Researcher: The binder covers a surface of helices, a strand and loops on a Spirosoma response regulator, possibly one domain of the protein.

The target sequence: MPTTFTILLVDDDPEIADILTRVSIKSFPEARFIHVRHFADAVKYLDNLNGLGPNVVLLDIHLQTEPSGFEFLTLMRNHPIGCLVPIIILTATSTKTLALEAYNRGATAFTVKPFTYHDWKTYVDQLRLYWFETATIPRLYFR

The starting 91-residue minibinder: MSAAERFEEALRRAADDPDDEELFRRLVEAFRAFSREQEEALRRLEAAGYFKLAGSPSEFARRQFERRLAYLSKNDYPPDFLRKLIREIRQ

Predicted complex (target, then binder):
Amino acid sequence: MPTTFTILLVDDDPEIADILTRVSIKSFPEARFIHVRHFADAVKYLDNLNGLGPNVVLLDIHLQTEPSGFEFLTLMRNHPIGCLVPIIILTATSTKTLALEAYNRGATAFTVKPFTYHDWKTYVDQLRLYWFETATIPRLYFR
Amino acid sequence: MSAAERFEEALRRAADDPDDEELFRRLVEAFRAFSREQEEALRRLEAAGYFKLAGSPSEFARRQFERRLAYLSKNDYPPDFLRKLIREIRQ
């Protein structure tokens, strides 16, 4: 039986979900993406969880609406179960200030959106190598 | 069988018989092998240039392990057993 790896993608841009899904057909076939576009949808997803939650979260800080991704990061770190879920920032631009703020709020890792299809493939290859094959993130049961 | 799978098997066996010192010793050995693989994979991840870790690969691996232990203490494993394991692996 193939093992699935569930990724909660919080990003207002539907093109990001599209390219991650397309690249993953070959590069990360175990991946199952759950895409939410806005803060409120991410909170609703979390509040409605009953059973196994996502293995990791990919979070864009810039959600184009308020509250921002920083508020969702903080909410997750204060959640009784969600506080243990790895949160990987995936954002269009990087500044030292932005990365430091993300780390201070408890981000697990900070990444910048690749530009080309080839770089997206390499990104997904690296995502699979560590988070799926190596780390063996424990499955968390939400109530 | 991966180092992570060996660690999980060793953990399950030692938790089922917590007074067995040989099973516990094997668990510590399995953890150390798993930890070495995690650090190596994290170095490769950083070298690829797509991920900037919060801290060094060693600090990152430690945080991932602590998250795993926190989850285990909430769910299925005796706290005394987990405290013994934490003491041994911090040495």

How do they meet?

Modeller: The structures are models, so every binding effect is a prediction rather than a measurement. Binder helix 2 lies along target Y130, the following loop meets the strand around target F110, and helix 3 reaches the loop around target T136. Each mutant is compared with the template, the best design so far.

Researcher: Is K52E with A54P an upgrade over the start?

Modeller: No, a predicted downgrade. In the binder's loop, K52 makes backbone hydrogen bonds to target Y103 and F110, and A54 rests against Y103. The mutant has no reliable pose. Either charge reversal or proline's rigidity could disturb this loop.

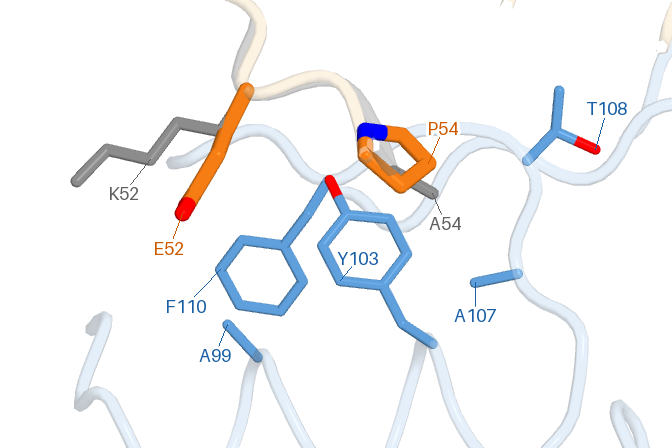
K52E and A54P near target Y103 and F110, with old side chains gray, new ones orange and target residues blue. Only one of the repeated predictions is pictured each time, with dashes for its possible hydrogen bonds; a bond that most other predictions lack is treated as absent in the text.

Researcher: Is Y50A with K52E bad news for binding?

Modeller: Yes, bad news in the prediction. The binder's loop residue Y50 contacts target P114, T122 and Y123 and hydrogen-bonds to D119. Alanine probably cannot fill that space, though K52E may share the blame, and no convincing complex emerges.

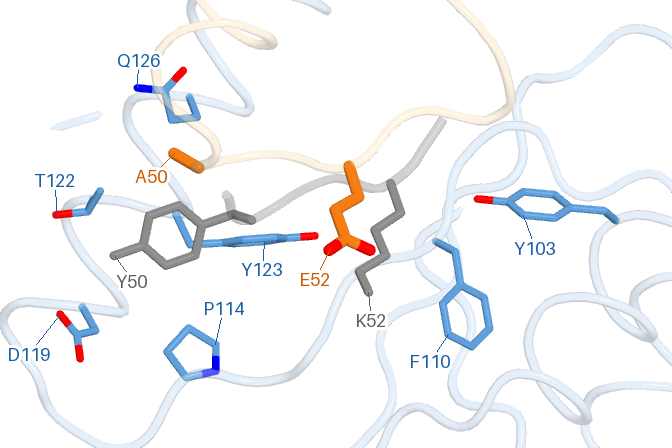
Y50A and K52E near target F110, P114, D119 and Y123.

Researcher: Will the target be bound less tightly after A41L and F51L?

Modeller: Yes, less tightly, as modelled. A41 on helix 2 touches target Y130 and T134, while the loop's F51 nestles among target I88, Y123 and L127. Leucine may crowd the first site or underfill the second, but the mutant's placement is uncertain.

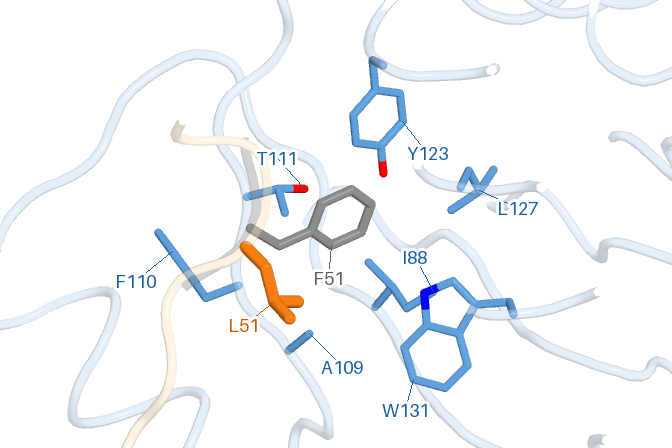
F51L among target I88, Y123 and L127.

Researcher: Say whether F51Y with F65N hurts or helps.

Modeller: It helps predicted binding greatly, and this becomes the template. Y51 lies against target A109 and T111 and hydrogen-bonds to W131, suggesting the site suits a ring with a polar tip. Binder Y50 gains a backbone bond with target V112, and binder F34 reaches target A135, although some contacts elsewhere go. Position 65 on helix 3 has no steady target contact before or after, so F51Y is the likelier contributor, though it is not isolated.

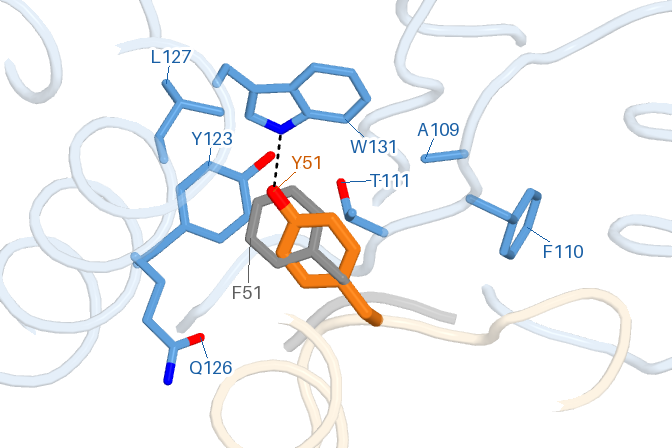
F51Y beside target A109, T111 and W131.

Researcher: If A41V and A48S go in, is the complex more or less stable?

Modeller: More stable, by prediction, and both join the template. On helix 2, V41 keeps alanine's contacts with target L129 and T134 and adds Y130. S48 turns a glancing contact with target Q126 into a hydrogen bond. Fuller hydrophobic packing, the new hydroxyl or both could explain the gain.

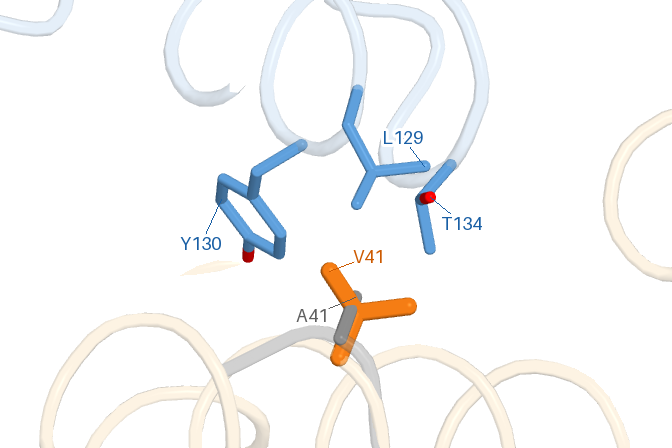
A41V beside target L129, Y130 and T134.

Researcher: Any binding penalty from L45T with K74L?

Modeller: Yes, a large predicted penalty. L45 on helix 2 covers target Q126 and Y130, while K74 on helix 3 touches target L84 and bonds to the P80 backbone. Threonine offers less hydrophobic surface, and leucine's side chain cannot donate that bond. Either might matter, but no dependable pose shows which.

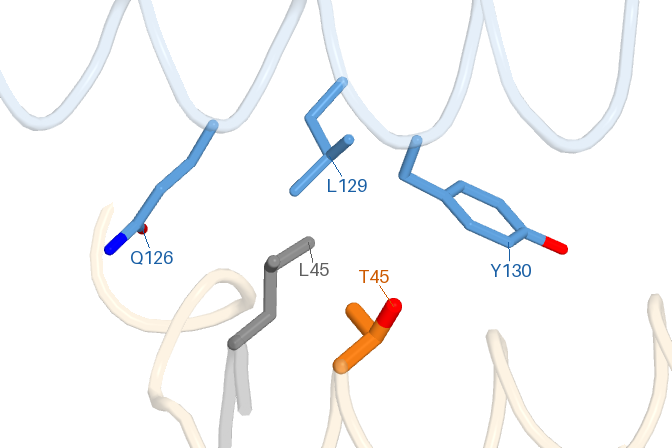
L45T laid onto the template's pose, near target Q126 and Y130.

Researcher: Is V41A with K74R an upgrade?

Modeller: No, a steep computed downgrade, with no trustworthy pose. Alanine trims the side chain facing target L129, Y130 and T134. Earlier templates manage with A41, so arginine may also fit poorly by target P80 and L84, despite keeping the charge.

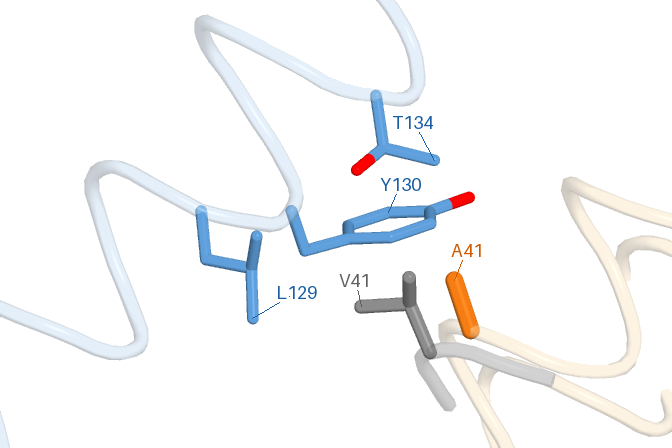
V41A laid onto the template's pose, near target L129, Y130 and T134.

Researcher: Are L42H and L45G bad news?

Modeller: Yes, very bad news for predicted binding. Both helix 2 leucines press against target Y130, and the mutant cannot be placed reliably. Histidine is more polar, and glycine removes a side chain and can loosen a helix, so this hydrophobic patch probably suffers.

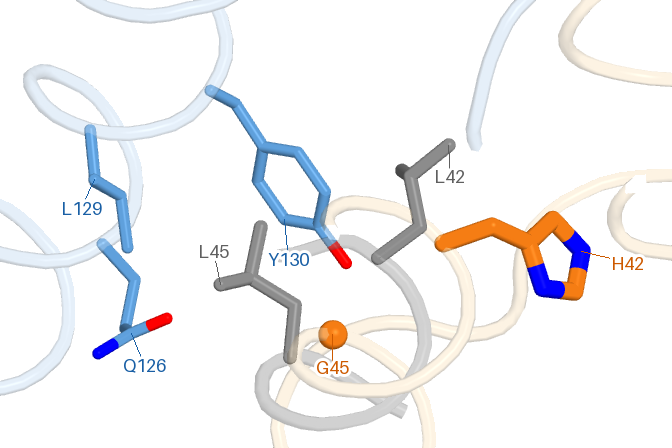
L42H and L45G near target Q126, L129 and Y130.

Researcher: Will the target be held less tightly after F34G and Q38Y?

Modeller: Yes, far less tightly, the prediction says. On helix 2, F34 touches target A135, and Q38 hydrogen-bonds to target Y130 while contacting T134 and A135. Glycine gives up the ring, and tyrosine may be too bulky to replace glutamine. The new arrangement is unresolved.

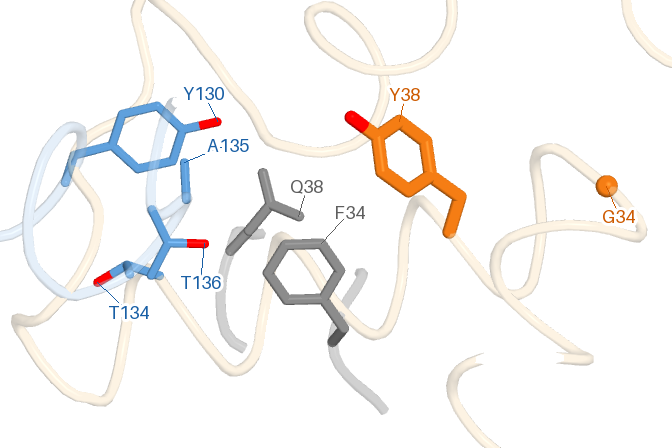
F34G and Q38Y laid onto the template's pose, near target Y130, T134 and A135.

Researcher: Does R68P with K74T hurt or help?

Modeller: It hurts modelled binding badly, and the pose shifts. R68's hydrogen bonds to target A135 and T136 give way to a proline contact with target P138, while T74 loses lysine's hold on target P80 and L84. Proline may also distort helix 3.

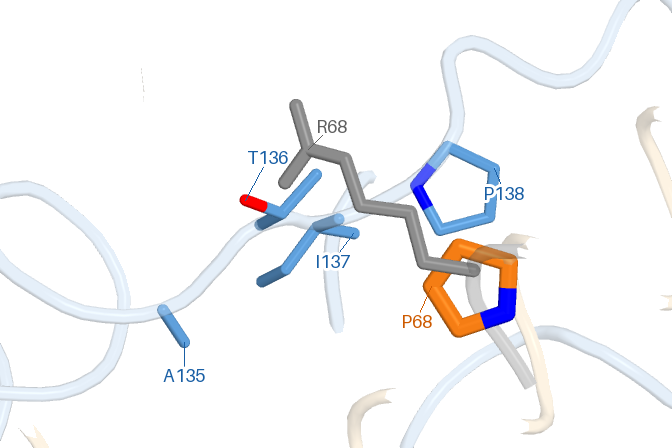
R68P near target A135, T136 and P138.

Researcher: With F34L and Y50R, would the complex be more or less stable?

Modeller: Much less stable, as computed. L34 loses phenylalanine's contact with target A135 and only grazes T134. R50 keeps the backbone bond to target V112 and contact with Y123, but loses P114 and T122. Aromatic rings seem to cover these surfaces better.

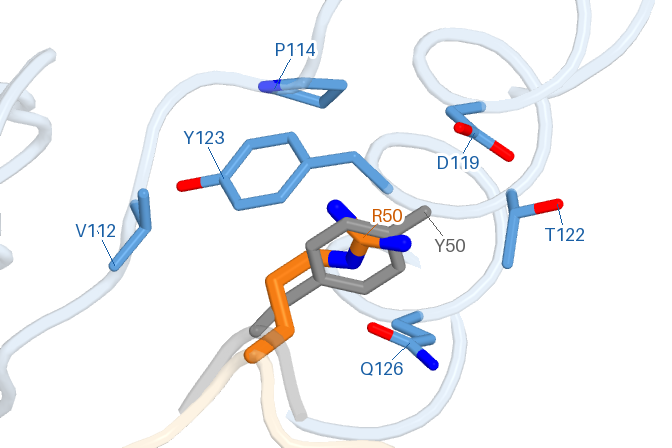
Y50R near target V112, P114, T122 and Y123.

Researcher: Any penalty from A54S with F60S?

Modeller: Yes, a heavy one is expected. A54 touches target Y103, and F60 on helix 3 sits against target T108, A109, Y130 and W131. A small polar serine at 60 would plausibly leave a cavity, though the mutant has no credible pose and A54S may contribute.

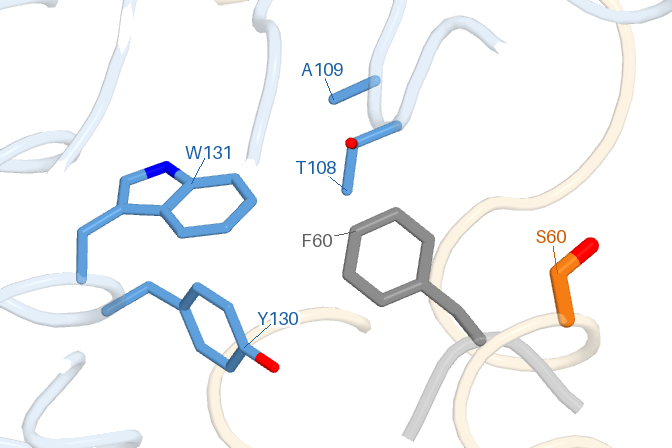
F60S laid onto the template's pose, near target T108, A109, Y130 and W131.

Researcher: Is E37T with Y71I an upgrade?

Modeller: No, a predicted sideways move, so the template stays. Binder position 37 only brushes target T134 either way. On helix 3, I71 keeps tyrosine's contact with target L140 and adds L84 and P138, yet the extra contacts bring no evident gain.

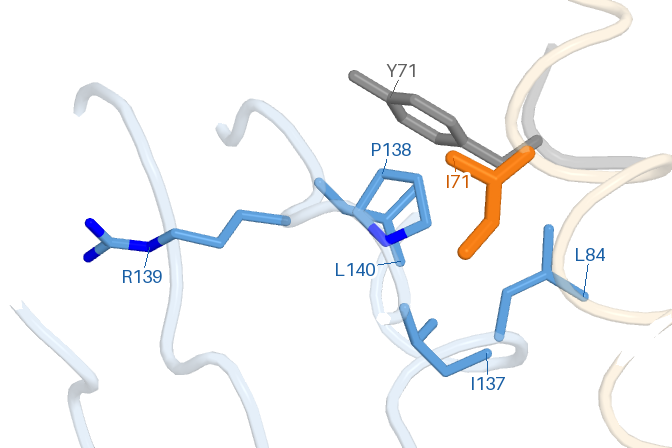
Y71I near target L84, P138 and L140.

Researcher: Is Y50A with A54G bad news?

Modeller: Yes, very bad news in the model. A50 loses tyrosine's packing and the backbone pairing with target V112, bonding through its backbone to target Q126 instead. G54 keeps only a faint touch on target Y103. The smaller residues probably leave the loop poorly anchored.

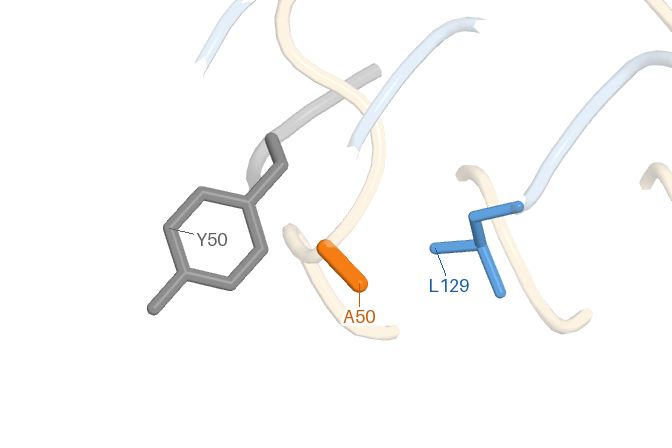
Y50A near target L129, with the old binder laid onto the new pose.

Researcher: Will binding be less tight after Y50R and R68S?

Modeller: Yes, much less tight by prediction, and the pose is different. R50 leaves tyrosine's site for target Q126 and L129, forming a salt bridge with target E133. S68 loses arginine's bonds to target A135 and T136 and merely skims C83 and L84. The new charge pair apparently cannot make up for the losses.

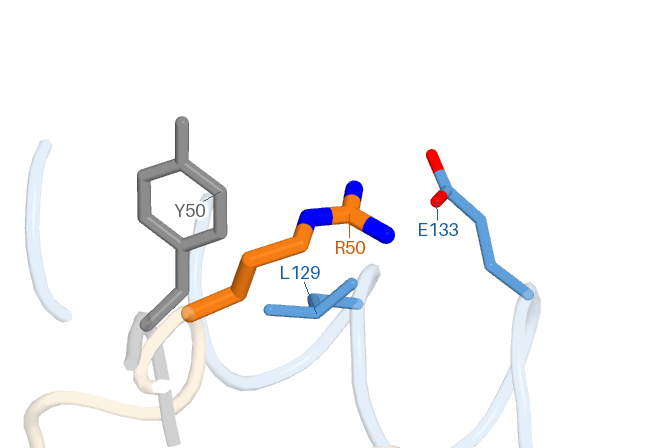
Y50R near target L129 and E133, with the old binder laid onto the new pose.

Researcher: Say whether Q64I with R68E hurts or helps.

Modeller: Neither, in predicted binding, so the template stays. On helix 3, I64 keeps glutamine's contact with target W131 and adds Y130. E68 trades arginine's hydrogen bonds for packing against target T136 and I137. Either those bonds are dispensable or the new packing offsets their loss.

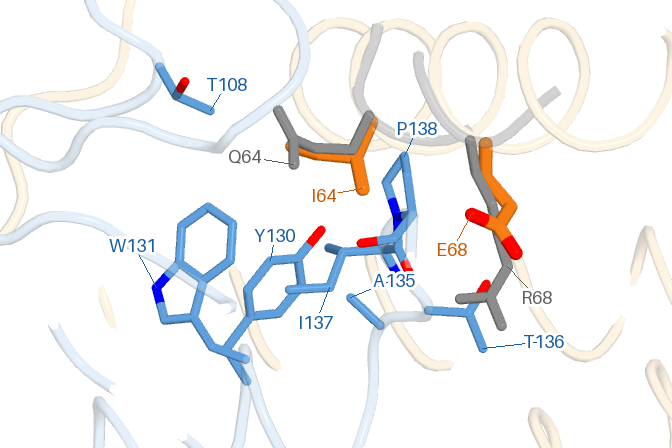
Q64I and R68E near target Y130, W131, T136 and I137.

Researcher: Which design comes out best?

Modeller: The one carrying A41V, A48S, F51Y and F65N, with a confidently modelled interface and far better predicted binding than the start.

Its sequence: MSAAERFEEALRRAADDPDDEELFRRLVEAFRAFSREQEEVLRRLEASGYYKLAGSPSEFARRQNERRLAYLSKNDYPPDFLRKLIREIRQ

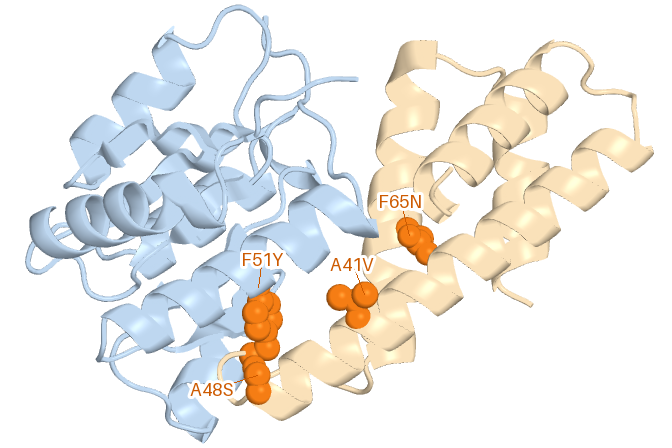
The final complex, with the target pale blue, the binder pale orange and side chains that differ from the start as orange spheres.

Researcher: What does this target want from a binder?

Modeller: The predictions favor a loop that pairs its backbone with target F110 and V112, with tyrosine at binder position 50 covering target P114 and Y123, another at 51 bonding to target W131, and alanine at 54. Around target Y130, they favor the binder's hydrophobic V41, L42, L45 and F60, flanked by aromatic F34 and hydrogen bonds from Q38 and S48. Lysine is preferred at 74, while 37, 64, 68 and 71 tolerate some change.

Because the mutations come in pairs, individual preferences are inferences. Still, the predictions argue against shrinking the aromatic anchors, putting arginine at 50, making the hydrophobic patch polar, or placing glycine or proline in the contacting helices.